An exposed β-strand poses a particular chemical problem: its backbone offers hydrogen bonds only to a well-aligned partner, while its side chains can place charged and nonpolar groups side by side. The site considered here, on an OsmC-like protein from Rikenellaceae, combined such strands with an adjacent helical surface. Nanobody variants were ranked against it, each compared with the working design, the best obtained up to that point. All structures and binding effects were predicted by computation, and none was measured in the laboratory.

Target sequence: MIQQVTIQMTSARTYVLEGNKKCDQLNPKELMLLAGVTCAGMTAMAIMEKERVSPTRFELSISGELDTETVQSSSVFKSFRIVYNVQCECENDQMKVSRAINLAHDKHCGGVQMLRKIAPVADEIAIVNTK

Starting nanobody: EVQLVESGGGLVQPGGSLTLSCAASGFTFSDYATAWYRQAPGKKRELVAGILGRRNPFYMDSVKGRFTISRDNAKNSVYLQMNSLRAEDTAVYYCATGKLSPGRTRLLNFDLWGQGTLVTVSS

Predicted complex (target, then binder):
Amino acid sequence: MIQQVTIQMTSARTYVLEGNKKCDQLNPKELMLLAGVTCAGMTAMAIMEKERVSPTRFELSISGELDTETVQSSSVFKSFRIVYNVQCECENDQMKVSRAINLAHDKHCGGVQMLRKIAPVADEIAIVNTK
Amino acid sequence: EVQLVESGGGLVQPGGSLTLSCAASGFTFSDYATAWYRQAPGKKRELVAGILGRRNPFYMDSVKGRFTISRDNAKNSVYLQMNSLRAEDTAVYYCATGKLSPGRTRLLNFDLWGQGTLVTVSS
């Protein structure tokens, strides 16, 4: 069974849940995913700010596959996937954003590092030029 | 030769619907990112929607919930279903594609463009 959470980062390094959902509309597994993905987004944007680059749109999705060996087995995540969909105005900004996301995902986001202790974390990063 | 051909544009009333098609020849869409852009007279070209590999499609905020992008690999075509059309959606719509590079990060600069199809939303 797949759980999924999608957010849009704001220019203030906050986030909005897809469909303007509130946190109390998410189940506990979805809240675990949200904690990881918001850490990734906020860390990446902090690095982008230091590099003096801003994306025009920054969407993150995280999915987790639950391990359900039987109908009655306890469900824990056996894998995660984080998808970064970013829009920038030019190629130079794309390179800086790419570096920031790689650093956040690989090293500086404690939330992603904690997820890796649970199960493997795959990633996909796409940075589209809007020009 | 590698080509993209858009079709499905036309005149439609506000609140109406259109389906745009983008057919590829000379290559297979399944290995490519595809996006729809639009350009209104006197305005900059803007990204409308895209399919980037196997992941969820993305949309600009003003069309989210109204437009749906989809891909049919059997027909080697990408579609843009446009519902609840508004006058502000009037533009020439372009299909654009770029190959998905192998590896972790995909920097997408679309190299191949169709000639465009005009959508006019007017009473």

Residues were numbered sequentially along each chain, without an antibody numbering scheme.

## Trial 1: R104Y

The R104Y variant was predicted to bind more weakly than the starting design. In CDR3, the arginine had formed salt bridges with target D106 and D123, whereas the tyrosine variant could not be placed reliably. This acidic patch probably favored a positive charge, and arginine was retained.

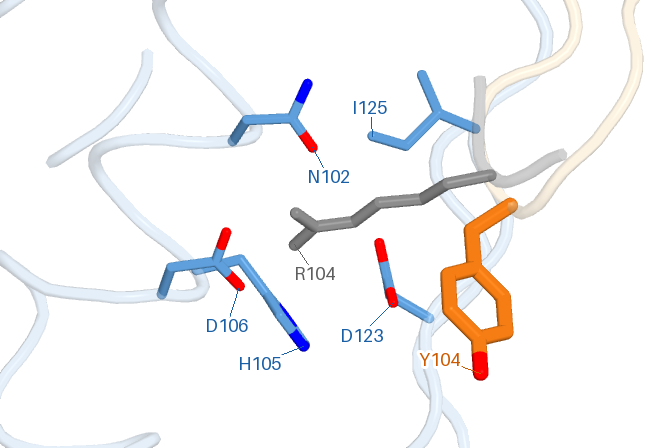
R104Y near target D106 and D123, with the old side chain gray, the new one orange and target residues blue. The close-ups each come from a single predicted structure, whose polar contacts are dashed; the text counts only contacts that most of the models share.

## Trial 2: R106Y

Once R106Y was introduced, the nanobody became a far tighter binder in the model. Both residues at this CDR3 position paired through their backbone with target I125 and I127, but tyrosine also lay against target E124, plausibly reinforcing the pairing with its flat ring. Elsewhere, binder R55 gained a hydrogen bond to target N85, and binder K64 lost its salt bridge to target E59. This variant became the working design.

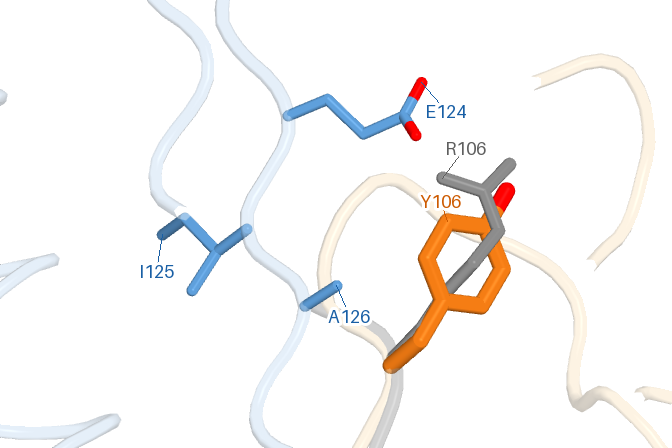
R106Y beside target E124, I125 and A126.

## Trial 3: N109Q

The model estimated that N109Q greatly diminished binding. The CDR3 asparagine had rested against target E91 and hydrogen-bonded to target Q94 and N129. Glutamine bonded to E91 and Q94 but no longer to N129, suggesting that its extra methylene misplaced the amide. The swap was dropped.

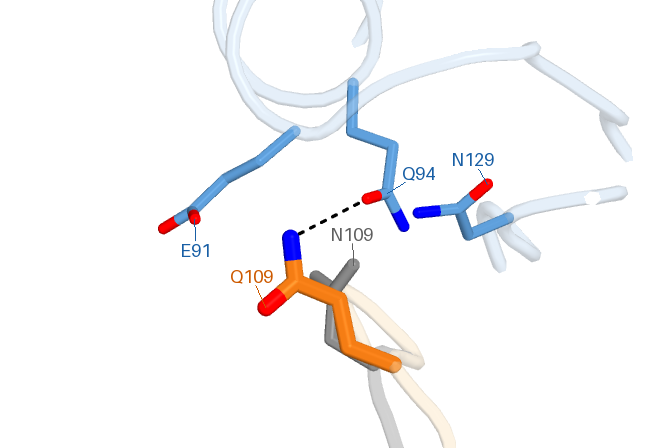
N109Q among target E91, Q94 and N129.

## Trial 4: N109K

N109K weakened predicted affinity for the target. Lysine formed a salt bridge with target E91 but gave up the hydrogen bonds to target Q94 and N129, and binder F110 lost contact with target V128. Charge pairing apparently could not replace a short, well-placed amide, so asparagine stayed.

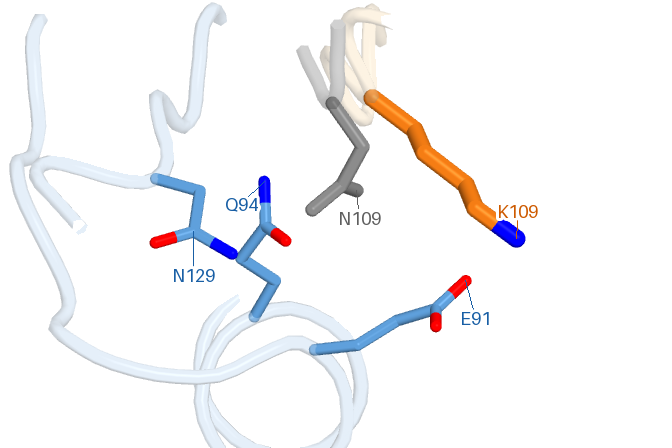
N109K with target E91, Q94 and N129.

## Trial 5: L52V/G53N

Against the working design, the L52V/G53N variant was computed to bind more tightly. In CDR2, valine only grazed the target, as leucine had, while asparagine supplied a hydrogen bond to target E124 that glycine had lacked. Binder N56 gained a bond to target N85, and binder R55 left target N85 and E124 to lie against the like-charged R81. The rearranged polar contacts may have helped, although neither swap was tested alone. Both were carried forward.

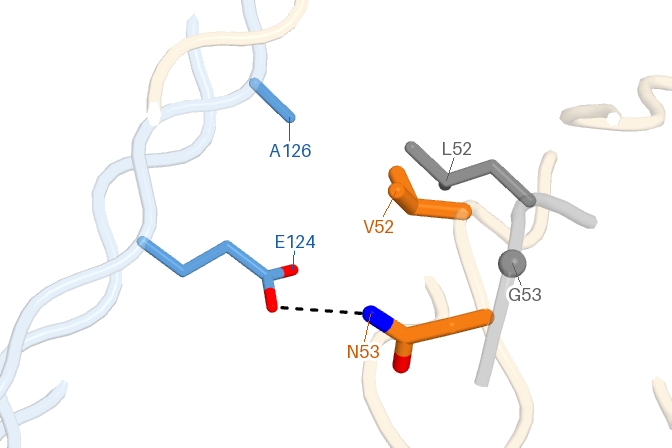
L52V/G53N near target E124 and A126.

## Trial 6: Y59R/L108H

With Y59R/L108H in place, the nanobody became a far weaker predicted binder. Position 59, in CDR2, kept its backbone hydrogen bond to target R57. In CDR3, histidine lost leucine's nonpolar contact with target I127 and its backbone pairing with target N129. These losses offered a plausible cause, but CDR2 contacts also shifted and the swaps could not be separated. Neither was kept.

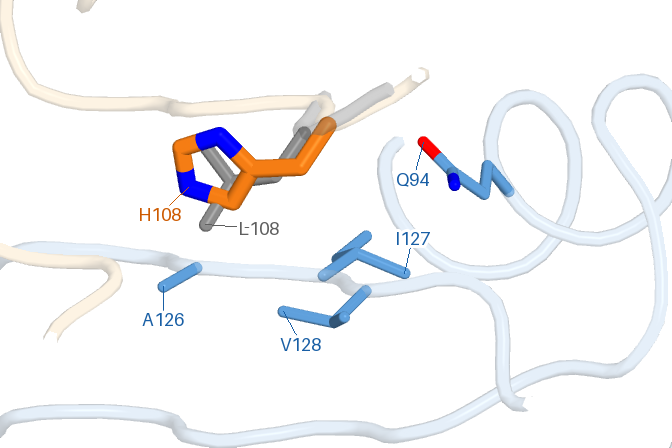
L108H beside target Q94, I127 and V128.

## Trial 7: R54E

By the model's estimate, R54E left binding essentially unchanged. Neither residue at this CDR2 position engaged the target consistently, which probably explained why charge reversal was tolerated. The working design kept arginine.

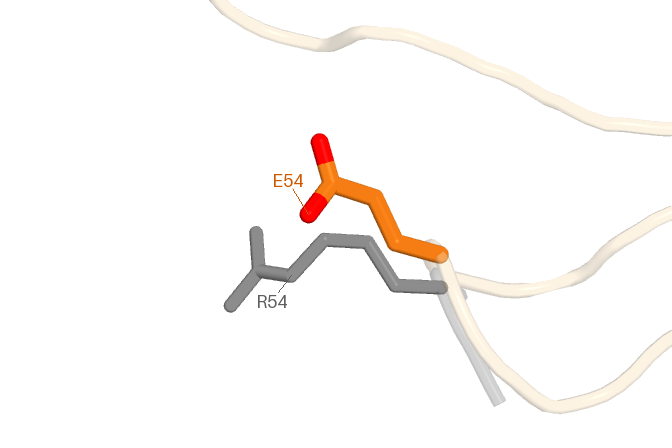
R54E, with no target residue close enough to be drawn.

## Trial 8: L107V

L107V sharply weakened computed affinity. The CDR3 leucine had touched both Q94 on the target's helix and I127 on its strand, whereas the shorter valine reached only Q94. Hydrogen bonds from binder L108 to target N129 and from binder N109 to target Q94 also disappeared, suggesting that leucine helped seat its neighbors. It was retained.

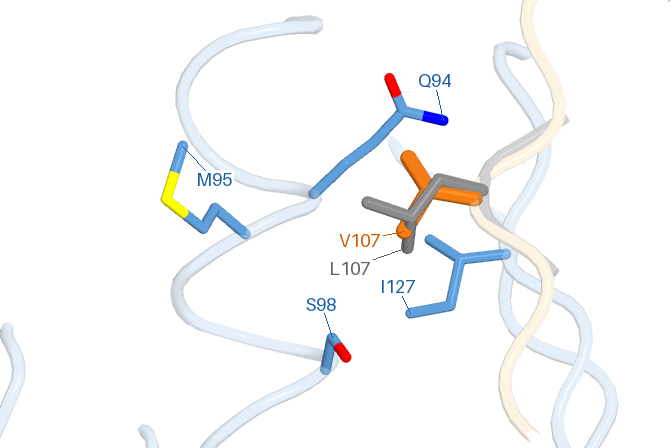
L107V among target Q94, M95, S98 and I127.

## Trial 9: N56K/F110N

The N56K/F110N variant was predicted to bind far more weakly than the working design. Binder N56, in CDR2, had hydrogen-bonded to target N85 and E124, and binder F110, in CDR3, had covered target V128. No dependable binding geometry emerged for the variant, so the polar change, the loss of the ring or both could have been responsible. The pair was discarded.

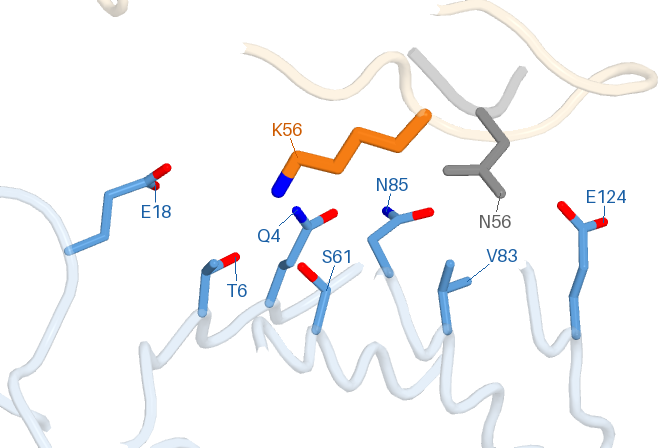
N56K laid onto the earlier design's pose, near target V83, N85 and E124.

## Trial 10: Y106R

Once Y106R restored the original arginine, the nanobody became a weaker binder in the model. Backbone pairing with target I125 and I127 survived, but the contact with target E124 was lost, as was the bond from binder R104 to target N102. This agreed with the proposed role of the ring, and tyrosine stayed.

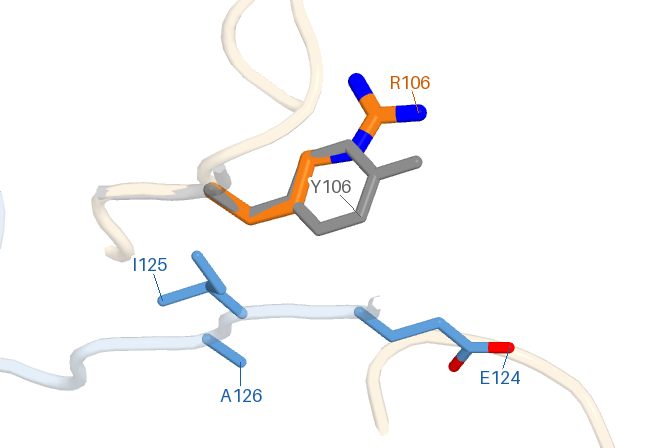
Y106R alongside target E124, I125 and A126.

## Trial 11: L107T

The model estimated that L107T severely diminished binding. Leucine had spanned target Q94 and I127, but the threonine variant yielded no trustworthy arrangement to inspect. Since threonine and valine are both short and β-branched, their results together suggested a need for leucine's reach and shape. The swap was rejected.

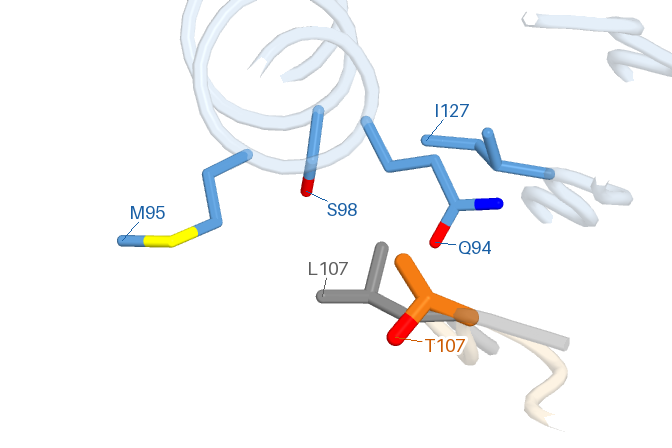
L107T with target Q94, M95, S98 and I127.

## Trial 12: T105H

T105H lowered predicted affinity. Histidine preserved this CDR3 position's contact with target I125, but target N102 lost its hydrogen bonds to both this residue and binder R104. A small hydroxyl side chain seemed to fit better between helix and strand, and threonine was kept.

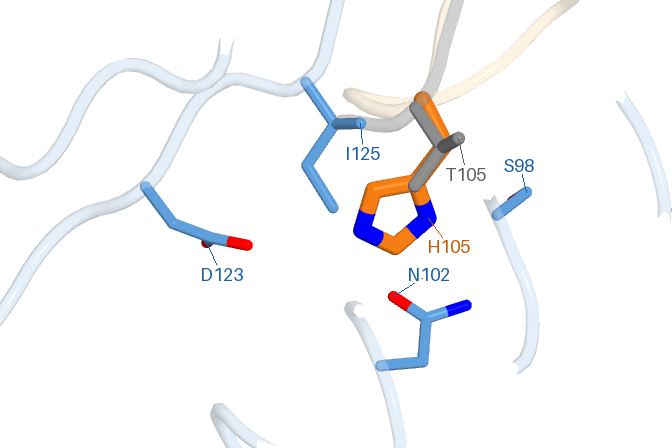
T105H near target N102 and I125.

## Trial 13: V52P

Relative to the working design, the V52P variant was computed to bind more weakly. Both residues only brushed target E124 and A126, so direct contacts did not explain the result. Proline may have constrained CDR2 unfavorably, as binder R55 and N56 lost contacts with target R81 and N85, respectively. Valine remained.

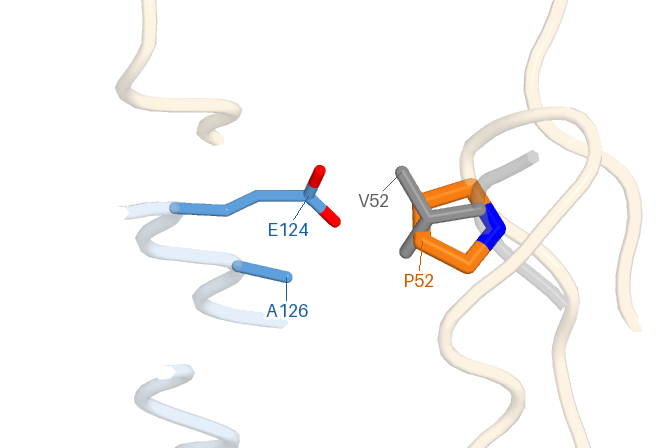
V52P near target E124 and A126.

## Trial 14: L100V/Y106F

After L100V/Y106F was introduced, modelled binding became weaker. Position 100, in CDR3, made no lasting target contact with either residue, and phenylalanine reproduced tyrosine's contacts with target E124, I125 and I127. Hydrogen bonds to target N85 and N102 were lost elsewhere, but neither the missing hydroxyl nor the shorter residue at position 100 could be singled out. Both swaps were dropped.

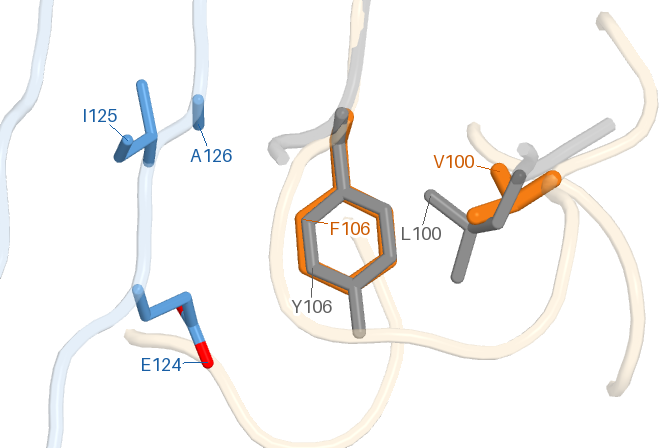
L100V/Y106F with target E124, I125 and A126.

## Trial 15: T34M/G98A

The model estimated that T34M/G98A boosted binding. Neither position, in CDR1 and CDR3 respectively, touched the target steadily before or after, so contacts left the gain unexplained. Methionine might have improved internal packing, or alanine might have stiffened the loop base. Both entered the working design.

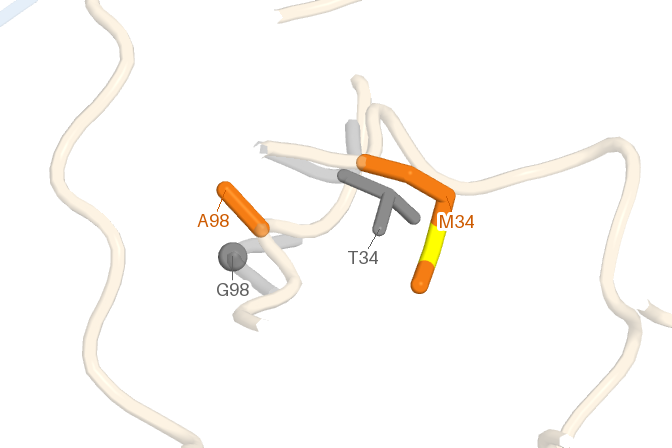
T34M/G98A, with no target residue near enough to be shown.

## Preferences of the site

The best design carried T34M/L52V/G53N/G98A/R106Y and was predicted to bind far better than the start, with a confidently modelled interface.

Final nanobody: EVQLVESGGGLVQPGGSLTLSCAASGFTFSDYAMAWYRQAPGKKRELVAGIVNRRNPFYMDSVKGRFTISRDNAKNSVYLQMNSLRAEDTAVYYCATAKLSPGRTYLLNFDLWGQGTLVTVSS

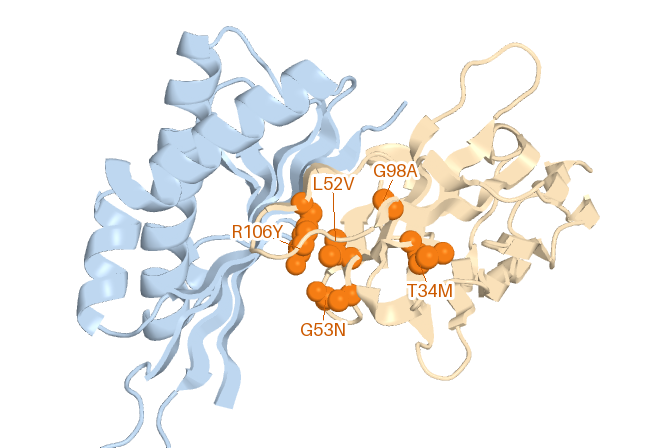
The final complex, with the target pale blue, the binder pale orange and side chains differing from the start as orange spheres.

The predictions favored a CDR3 whose backbone paired with target I125, I127 and N129. Along that loop they preferred a positive R104 facing the acidic patch, a small hydroxyl-bearing T105, an aromatic Y106 against target E124, a nonpolar L107 long enough to span helix and strand, and the short amide of N109. On the less direct evidence of paired swaps, they also favored nonpolar binder residues L108 and F110 over target V128, the CDR2 amides N53 and N56 toward target E124 and N85, and binder M34 and A98 away from the interface.

The changes to avoid, by the same predictions, were removing the charge at binder position 104, enlarging 105, returning 106 to arginine, shortening 107, lengthening 109 even to gain a salt bridge, and placing proline at 52.